A helical minibinder against a bacterial glutaredoxin

The starting design was an 88-residue minibinder that laid two helices against a bacterial glutaredoxin. The structures and outcomes described here were computed, so they are plausible predictions that no measurement has confirmed.

Target sequence: MTIAPELKQQLDEIIAEHSVLLFMKGNKNMPMCGFSANTVECLKLASFDNFATVNVLENEDVRTAMKEYSDWPTFPQLYIDGEFIGGADIIKEMFDDGELQEIAEELETK

Starting binder sequence: MRRRERGGGSEEQEEEEEELRDLQFKIDNIFLKPLDEVFYLKKEFRRIEDRELRRELLEILREVRIGLYYEKEKVDERFEDMYEEIRQ

The predicted pose of the binder on its target:
């Protein structure tokens, strides 16, 4: 599927605008699936204080587009400094290994 | 799961959705263990000396991981349909 040019530009912009951006089902206070909930928990436990979120359940066009944009079929999808980091299993792996915490510290010193 | 009764207010809809979300989260946790196993096996397979065998096994593992995520998305979509039915 090809992403509409205007939507792709909007996605490029929001991904570039935020240092940490999580496309997820639900929001930080009410995740709407277990993978999104686990990812929010990992980010909070790793001390990411101010990450932005996009609730894909509120916008089907964004939900469909992000599967092609990231070449990844599910949510959550985490972006840091414009780069796709991974989905729920990658983020949990990074948390368990301490790598997620290191990234949070690096972002704080910026 | 309790069926919604006629004439229920927003509080009854919220209870039904919360119960359904709890069940969804339990199913989601079933997917986490095989994804952890895939990660462990990926590390083991990277140590295989035979290059052709290593490449084939890593590709199989990649296909398994992607398959698990596709099935998870299908489960989510069924729950989303059930939430929509509650709201009607």
């Amino acid at each position: 599927m090809t992403i509409a040019p205007e939507l792709k530009q909007q996605l490029d912009e929001i991904i570039a605008e935020h240092s940490v951006l999580l496309f997820m089902k639900g929001n930080k206070n009410m995740p709407m699936c277990g993978f999104s909930a686990n990812t929010v928990e990992c980010l909070k436990l790793a001390s990411f204080d101010n990450f932005a979120t996009v609730n894909v359940l509120e916008n089907e066009d964004v939900r469909t587009a992000m599967k092609e944009y990231s070449d990844w079929p599910t949510f959550p999808q985490l972006y840091i400094d414009g780069e796709f980091i991974g989905g729920a299993d990658i983020i949990k792996e990074m948390f368990d290994d301490g790598e997620l915490q290191e990234i949070a510290e690096e972002l704080e010193t910026k | 799961m309790r069926r919604r009764e006629r004439g229920g207010g927003s509080e009854e809809q919220e209870e039904e959705e919360e119960e359904l979300r709890d069940l969804q989260f339990k199913i989601d946790n079933i997917f986490l263990k095989p994804l952890d196993e895939v990660f462990y096996l990926k590390k083991e397979f990277r140590r295989i000396e035979d290059r052709e065998l290593r490449r084939e096994l890593l590709e199989i593992l990649r296909e398994v991981r992607i398959g698990l995520y596709y099935e998870k998305e299908k489960v989510d979509e069924r729950f989303e349909d059930m939430y929509e039915e509650i709201r009607q």

The binder's Phe31, Leu32 and Leu35 on the first helix, with Tyr69 and Lys72 on the second, gathered around the target's Phe35. Binder Phe25 covered the target's stretch from Met32 to Ala37, and binder Arg65 paired with the target's Asp89. Farther along the second helix, acidic side chains faced the target's Lys25, Arg63 and Lys67. Each candidate mutated the running best, and its mutations were carried forward only if it ranked higher.

The first candidate combined R21K, D76L and E80K. Arg21 had rested on the target's Met32, while Asp76 and Glu80 formed salt bridges with the target's Lys25, and Glu80 also with its Arg63. The design ranked lower and had no reliable placement. Removing two acids and adding a lysine opposite a basic patch probably spoiled the charge match.

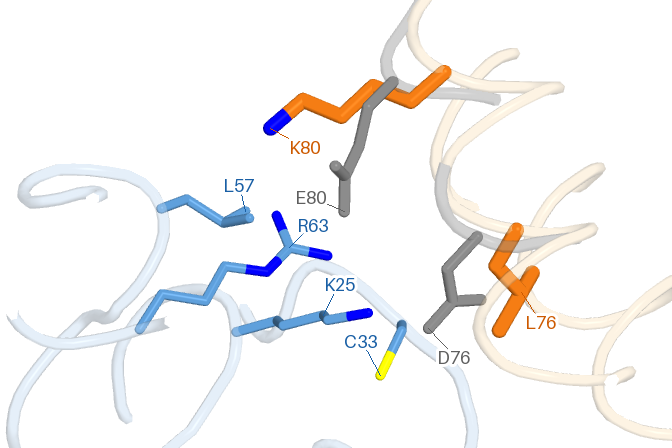
E80K and D76L overlaid on the earlier pose, with old side chains gray, new ones orange, and the target's Lys25, Cys33, Leu57 and Arg63 blue. In every panel, a dashed line is a polar contact in that particular model; the text counts only contacts that most of the models share.

Next came D36N, Y70I and E73K. Asp36 had paired with the target's Lys92, Tyr70 had touched its Pro73, and Glu73 had bridged to its Lys25, Arg63 and Lys67. Predicted binding was weaker, and the pose became uncertain. Reversing the charge at position 73 is the natural suspect, though it was not tested alone.

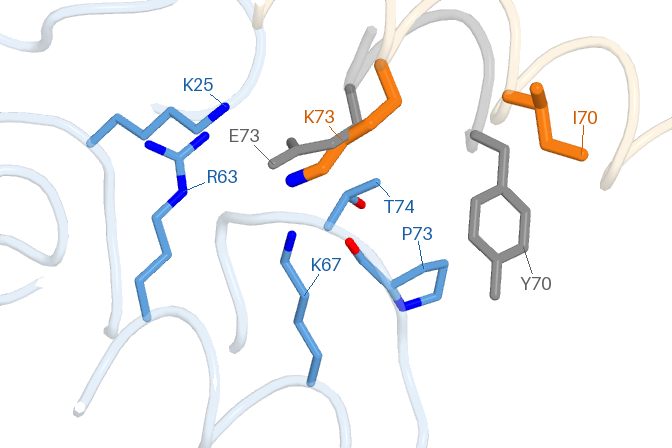
E73K and Y70I overlaid on the earlier pose, near the target's Lys25, Arg63, Lys67, Pro73 and Thr74.

F39S, Y69D and D76N replaced a ring lying against the target's Glu93, a tyrosine touching its Phe35, Trp72 and Thr74 and hydrogen bonding to its Asp89, and a partner of its Lys25. This candidate ranked lower, with no dependable pose. Aspartate at 69 would remove a central ring and put negative charge beside the target's Asp89, which may explain the loss.

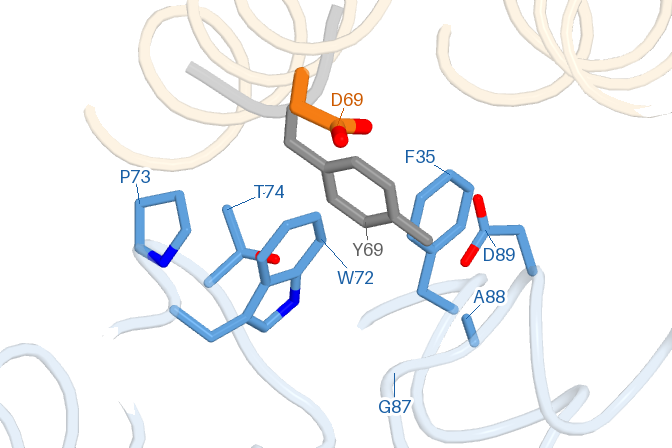
Y69D overlaid on the earlier pose, with target residues including Phe35, Trp72, Thr74 and Asp89.

Q24M changed a first-helix glutamine that only grazed the target's Met32 and Cys33. It was predicted to strengthen binding and became the running best. Met24 settled against the target's Cys33, and a flexible, nonpolar side chain probably suits that sulfur-rich loop better than an amide does.

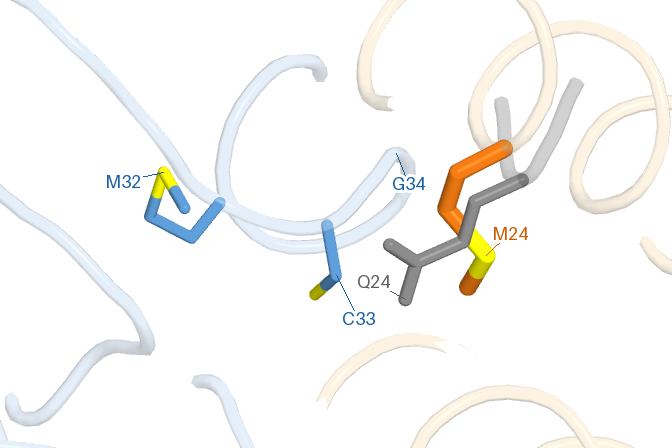
Q24M beside the target's Met32, Cys33 and Gly34.

G7L, L32M and E73D involved a loop glycine away from the target, a leucine on the target's Phe35, and the glutamate facing its basic patch. The candidate ranked higher, and all three were kept. Binder Met32 reached the target's Gly34 as well as Phe35, while Asp73 retained only the bridge to its Lys67 and touched its Pro73. Leu7 stayed clear, and binder Phe25 gained contact with the target's Pro31. Broader packing may have helped, but credit cannot be divided.

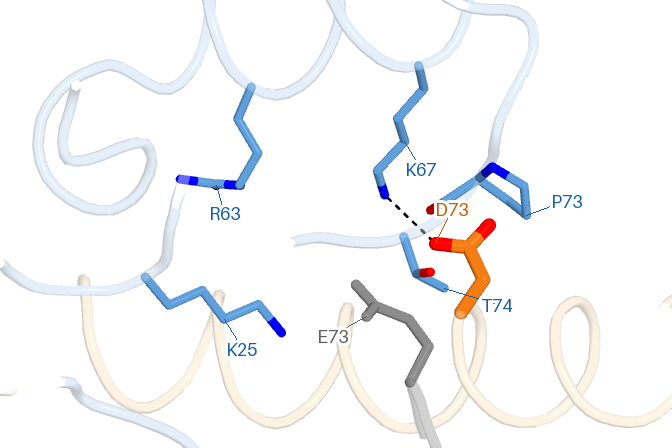
E73D with the target's Lys25, Arg63, Lys67, Pro73 and Thr74.

D36Y and Y40F altered two first-helix residues that, in the running best, merely brushed the target's Lys92. Predicted binding weakened. Tyr36 lay against that lysine, Phe40 made no lasting contact, and binder Arg21 left the target's Met32. A ring may be a poor exchange for an acid beside a lysine, even when it adds contact.

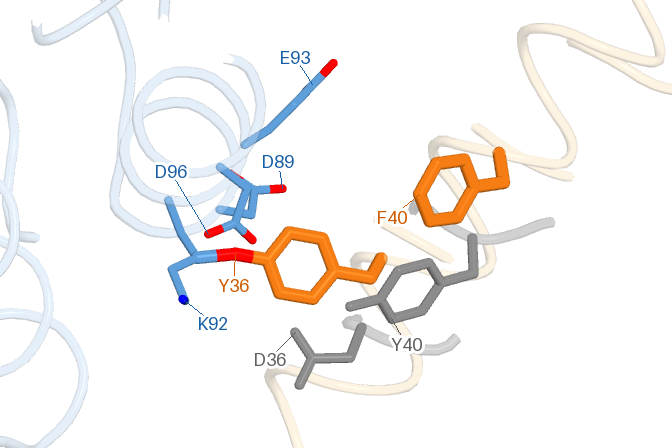
D36Y and Y40F near the target's Asp89, Lys92, Glu93 and Asp96.

Another candidate carried D28F, R46K and Y83F. Asp28 had hydrogen bonded to the backbone of the target's Gly34 and Phe35, Arg46 had skimmed its Glu93, and Tyr83 had leaned on its Met32 and Leu57. It ranked far lower and could not be placed with confidence. Phenylalanine at 28 cannot make those hydrogen bonds and was probably too bulky so close to the backbone.

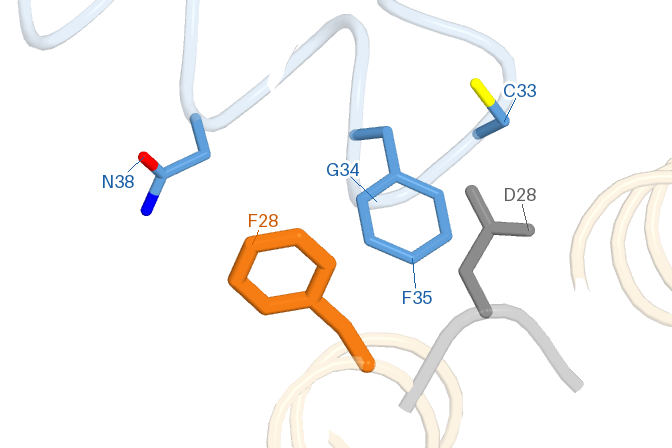
D28F against the target's Cys33, Gly34, Phe35 and Asn38.

Y40R, K42V and K72R were tried together. Tyr40 had been at the fringe of the target's Lys92, Lys42 had paired with its Glu93, and Lys72 had lain on its Phe35 and Thr74, near the like-charged Lys25. Binding was predicted to be much weaker. Arg72 still touched the target's Phe35 and hydrogen bonded to its Thr74 and Phe75 backbone, but Arg40 and Val42 made no consistent contact. The lost salt bridge may have mattered, as may lost contacts of binder Phe25 and Arg65 with the target's Pro31 and Trp72, respectively.

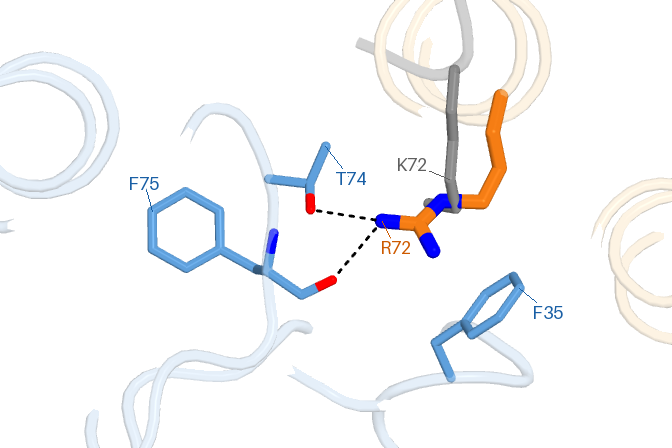
K72R with the target's Phe35, Thr74 and Phe75.

R65I, Y69L and E84D all fell on the second helix. Arg65 and Tyr69 had both engaged the target's Trp72 and Asp89, and Glu84 sat near its similarly charged Glu60. The design ranked far lower, without a trustworthy pose. Isoleucine and leucine offer a carboxylate no polar partner, which likely contributed.

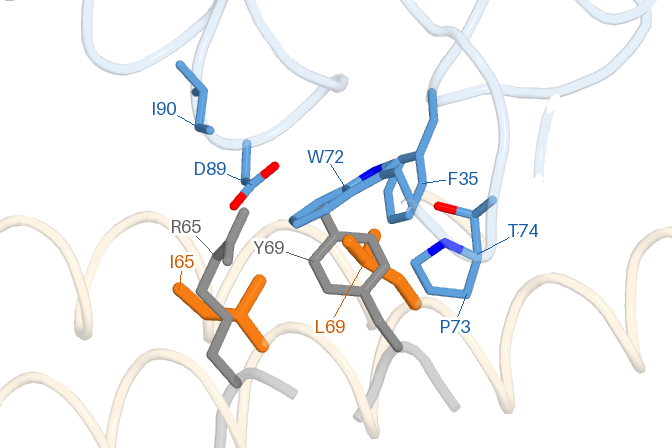
Y69L and R65I with target residues including Phe35, Trp72, Asp89 and Ile90.

F39T, Y40F and D76G changed residues that had, respectively, rested on the target's Glu93, grazed its Lys92 and paired with its Lys25. Predicted binding fell sharply, and no pose was well defined. Glycine may have destabilized the second helix besides removing a charge, though the cause is unresolved.

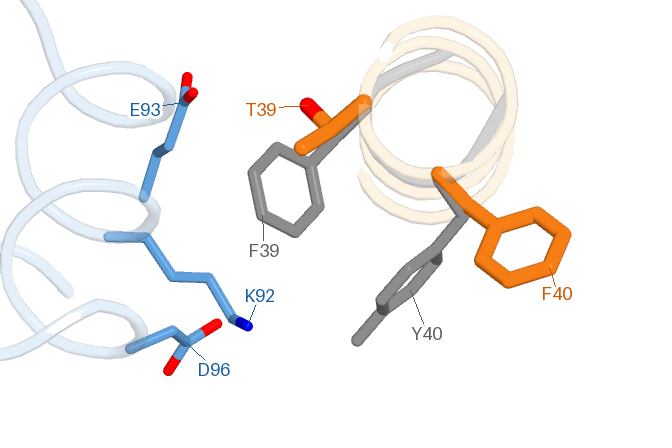
F39T and Y40F overlaid on the earlier pose, near the target's Lys92, Glu93 and Asp96.

P34Q, F39S and Y70L followed. Phe39 lay against the target's Glu93, whereas neither Pro34 nor, by now, Tyr70 held a regular contact. This candidate ranked higher and became the running best. Ser39 hydrogen bonded to the target's Glu93, Gln34 and Leu70 stayed clear, and binder Lys72 no longer crowded the target's Lys25. Removing a proline from the first helix may also have steadied it. F39S had earlier accompanied a loss, which suggests its companions were responsible then.

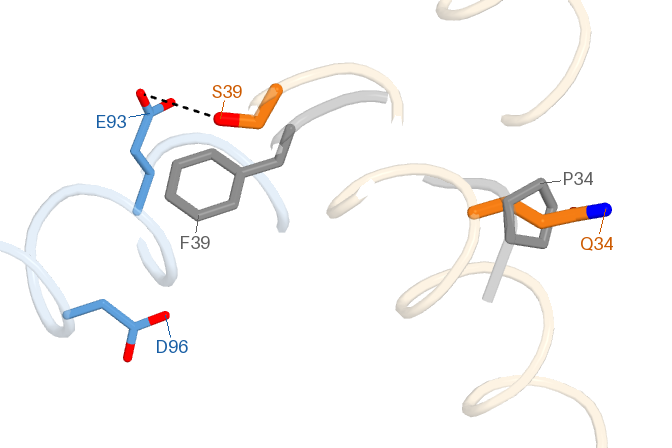
F39S and P34Q with the target's Glu93 and Asp96.

R65N, I66F and K72Y changed the arginine engaging the target's Trp72, Asp89 and Ile90, its uninvolved neighbor, and the lysine on the target's Phe35. Much weaker binding was predicted. Asn65 hydrogen bonded to the target's Asp89, Phe66 reached its Trp72, and Tyr72 stayed on its Phe35. Binder Asp76 and Glu77 gained bridges to the target's Arg63, but Met24 lost its contacts and Phe25 left the target's Ala37. The gains apparently did not repay the lost Arg65 salt bridge and looser first helix.

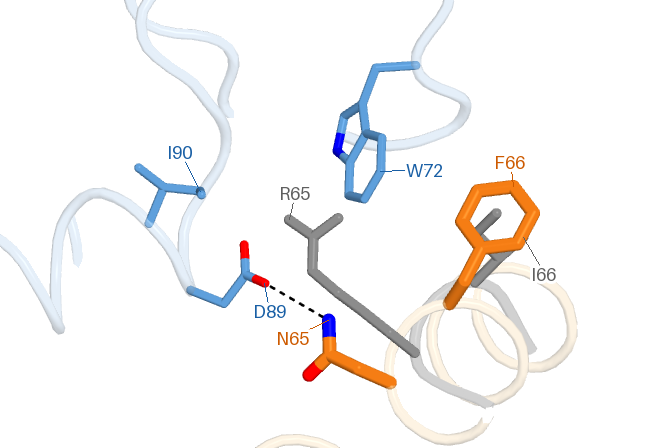
R65N and I66F beside the target's Trp72, Asp89 and Ile90.

In L35R, D36L and K72W, the original Leu35 and Lys72 had flanked the target's Phe35, and Asp36 had formed a salt bridge with its Lys92. The candidate ranked far lower and found no convincing placement. Adding charge and bulk around the target's phenylalanine plausibly disrupted the interface core.

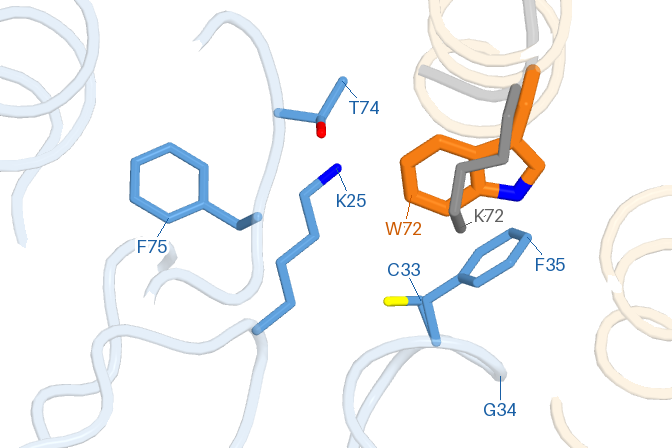
K72W with target residues including Lys25, Phe35, Thr74 and Phe75.

I66S, D76G and Y83I replaced a residue with no regular target contact, the partner of the target's Lys25, and a ring on its Met32. Again the predicted loss was large and the pose uncertain. Smaller side chains, glycine especially, may have undermined the second helix.

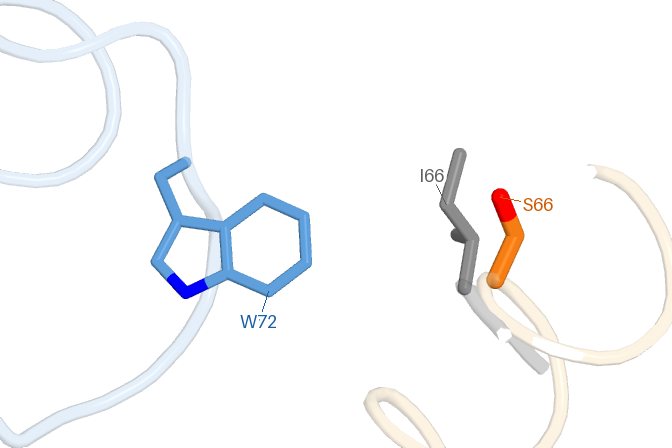
I66S overlaid on the earlier pose, near the target's Trp72.

D28N and K42R were conservative changes to the aspartate bonded to the target's Gly34 and Phe35 backbone and the lysine paired with its Glu93. They were predicted to strengthen binding and were carried forward. Asn28 kept the bond to the target's Phe35 and added one to its Asn38, while Arg42 preserved the salt bridge. An amide both donates and accepts hydrogen bonds, which may suit this spot. The gain came although binder Phe25 lost the target's Cys33 and binder Asp76 lost its bridge, so that bridge appears dispensable.

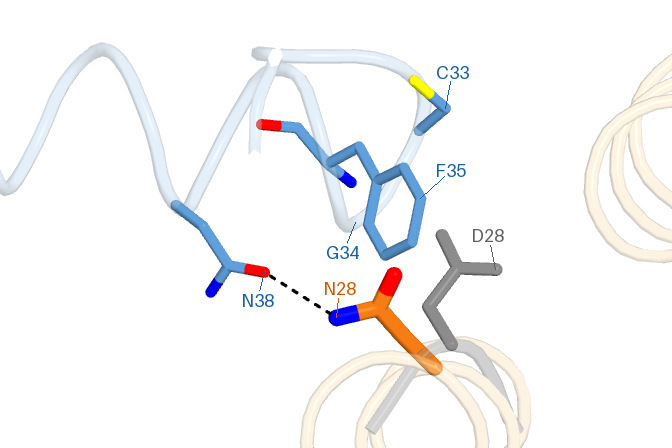
D28N with the target's Cys33, Gly34, Phe35 and Asn38.

Then came R21K, N28Q and R87Y. Arg21 now touched the target's Met30 and hydrogen bonded to its Pro31 backbone, Asn28 held the bonds just described, and Arg87 brushed the target's Met32. The design ranked far lower, with no reliable pose. Glutamine may be too long for position 28, although R21K had also appeared in an earlier loss.

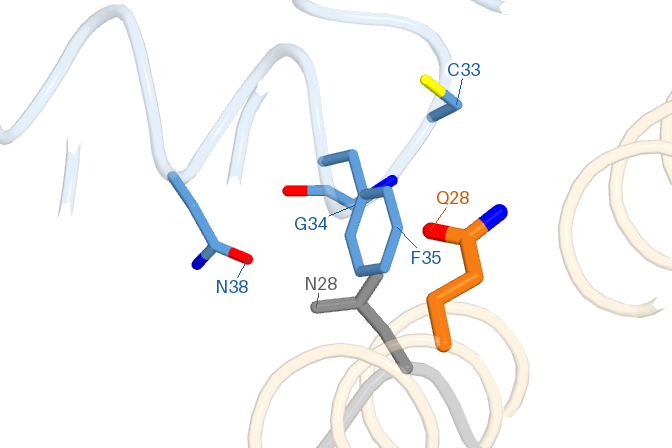
N28Q overlaid on the earlier pose, with the target's Cys33, Gly34, Phe35 and Asn38.

E77V altered a second-helix glutamate at the edge of the target's Arg63. Predicted binding was essentially unchanged, and the mutation was not kept. Valine made equally marginal contact, suggesting that this position contributed little.

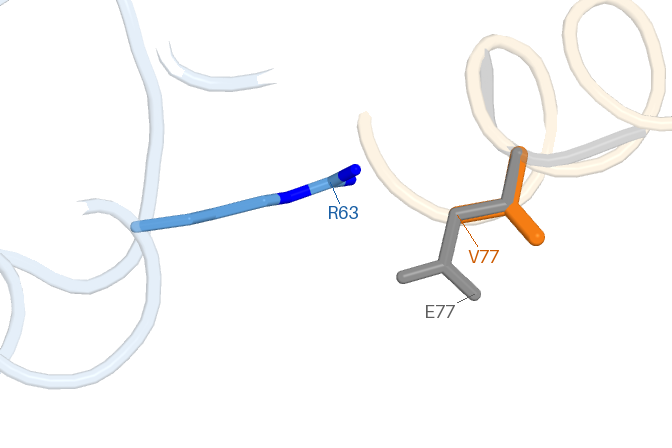
E77V near the target's Arg63.

E17F, R21Y and L41I changed the arginine on the target's Met30 and Pro31, along with two residues that had no lasting target contact. The candidate ranked higher, and all three were kept. Phe17 covered the target's Met30 and Met32, Tyr21 preserved the arginine's packing and backbone hydrogen bond, and Ile41 stayed clear. Binder Asp76 also gained contact with the target's Cys33. Aromatic rings pair well with methionine, a likely source of the gain.

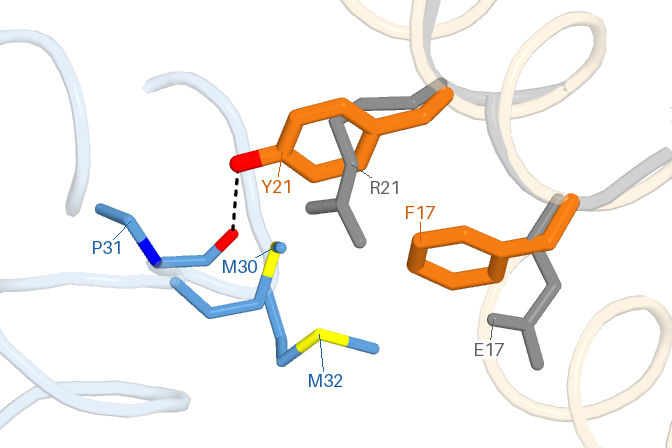
R21Y and E17F against the target's Met30, Pro31 and Met32.

That design was the overall best, ranking far higher than the start with a confidently predicted interface. It carried G7L, E17F, R21Y, Q24M, D28N, L32M, P34Q, F39S, L41I, K42R, Y70L and E73D.

Final binder sequence: MRRRERLGGSEEQEEEFEELYDLMFKINNIFMKQLDEVSYIRKEFRRIEDRELRRELLEILREVRIGLYLEKDKVDERFEDMYEEIRQ

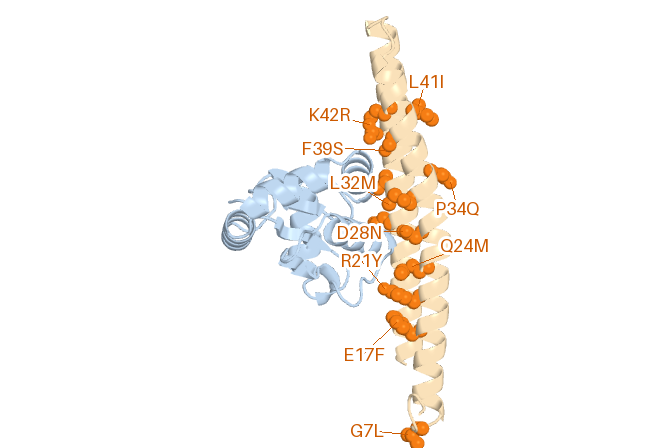
The final complex, with the target pale blue, the binder pale orange, and side chains that differ from the start as orange spheres.

The predictions favor a binder that encloses the target's Phe35 with Phe31, Met32, Leu35, Tyr69 and Lys72, and covers the target's Met30 to Cys33 loop with aromatic or nonpolar side chains at 17, 21 and 24. They favor a short polar residue at 28, ideally asparagine, and Arg65 and Tyr69 as partners for the target's Trp72 and Asp89. Around the rim, they prefer serine at 39 and a base at 42 facing the target's Glu93, an acid at 36 facing its Lys92, and acids at 73 and 80 facing its basic patch. They argue against reversing those charges, enlarging positions 28 or 72, replacing Arg65 or Tyr69, and putting glycine at 76. Most of these preferences are inferred from grouped mutations, and only Q24M showed a predicted gain on its own.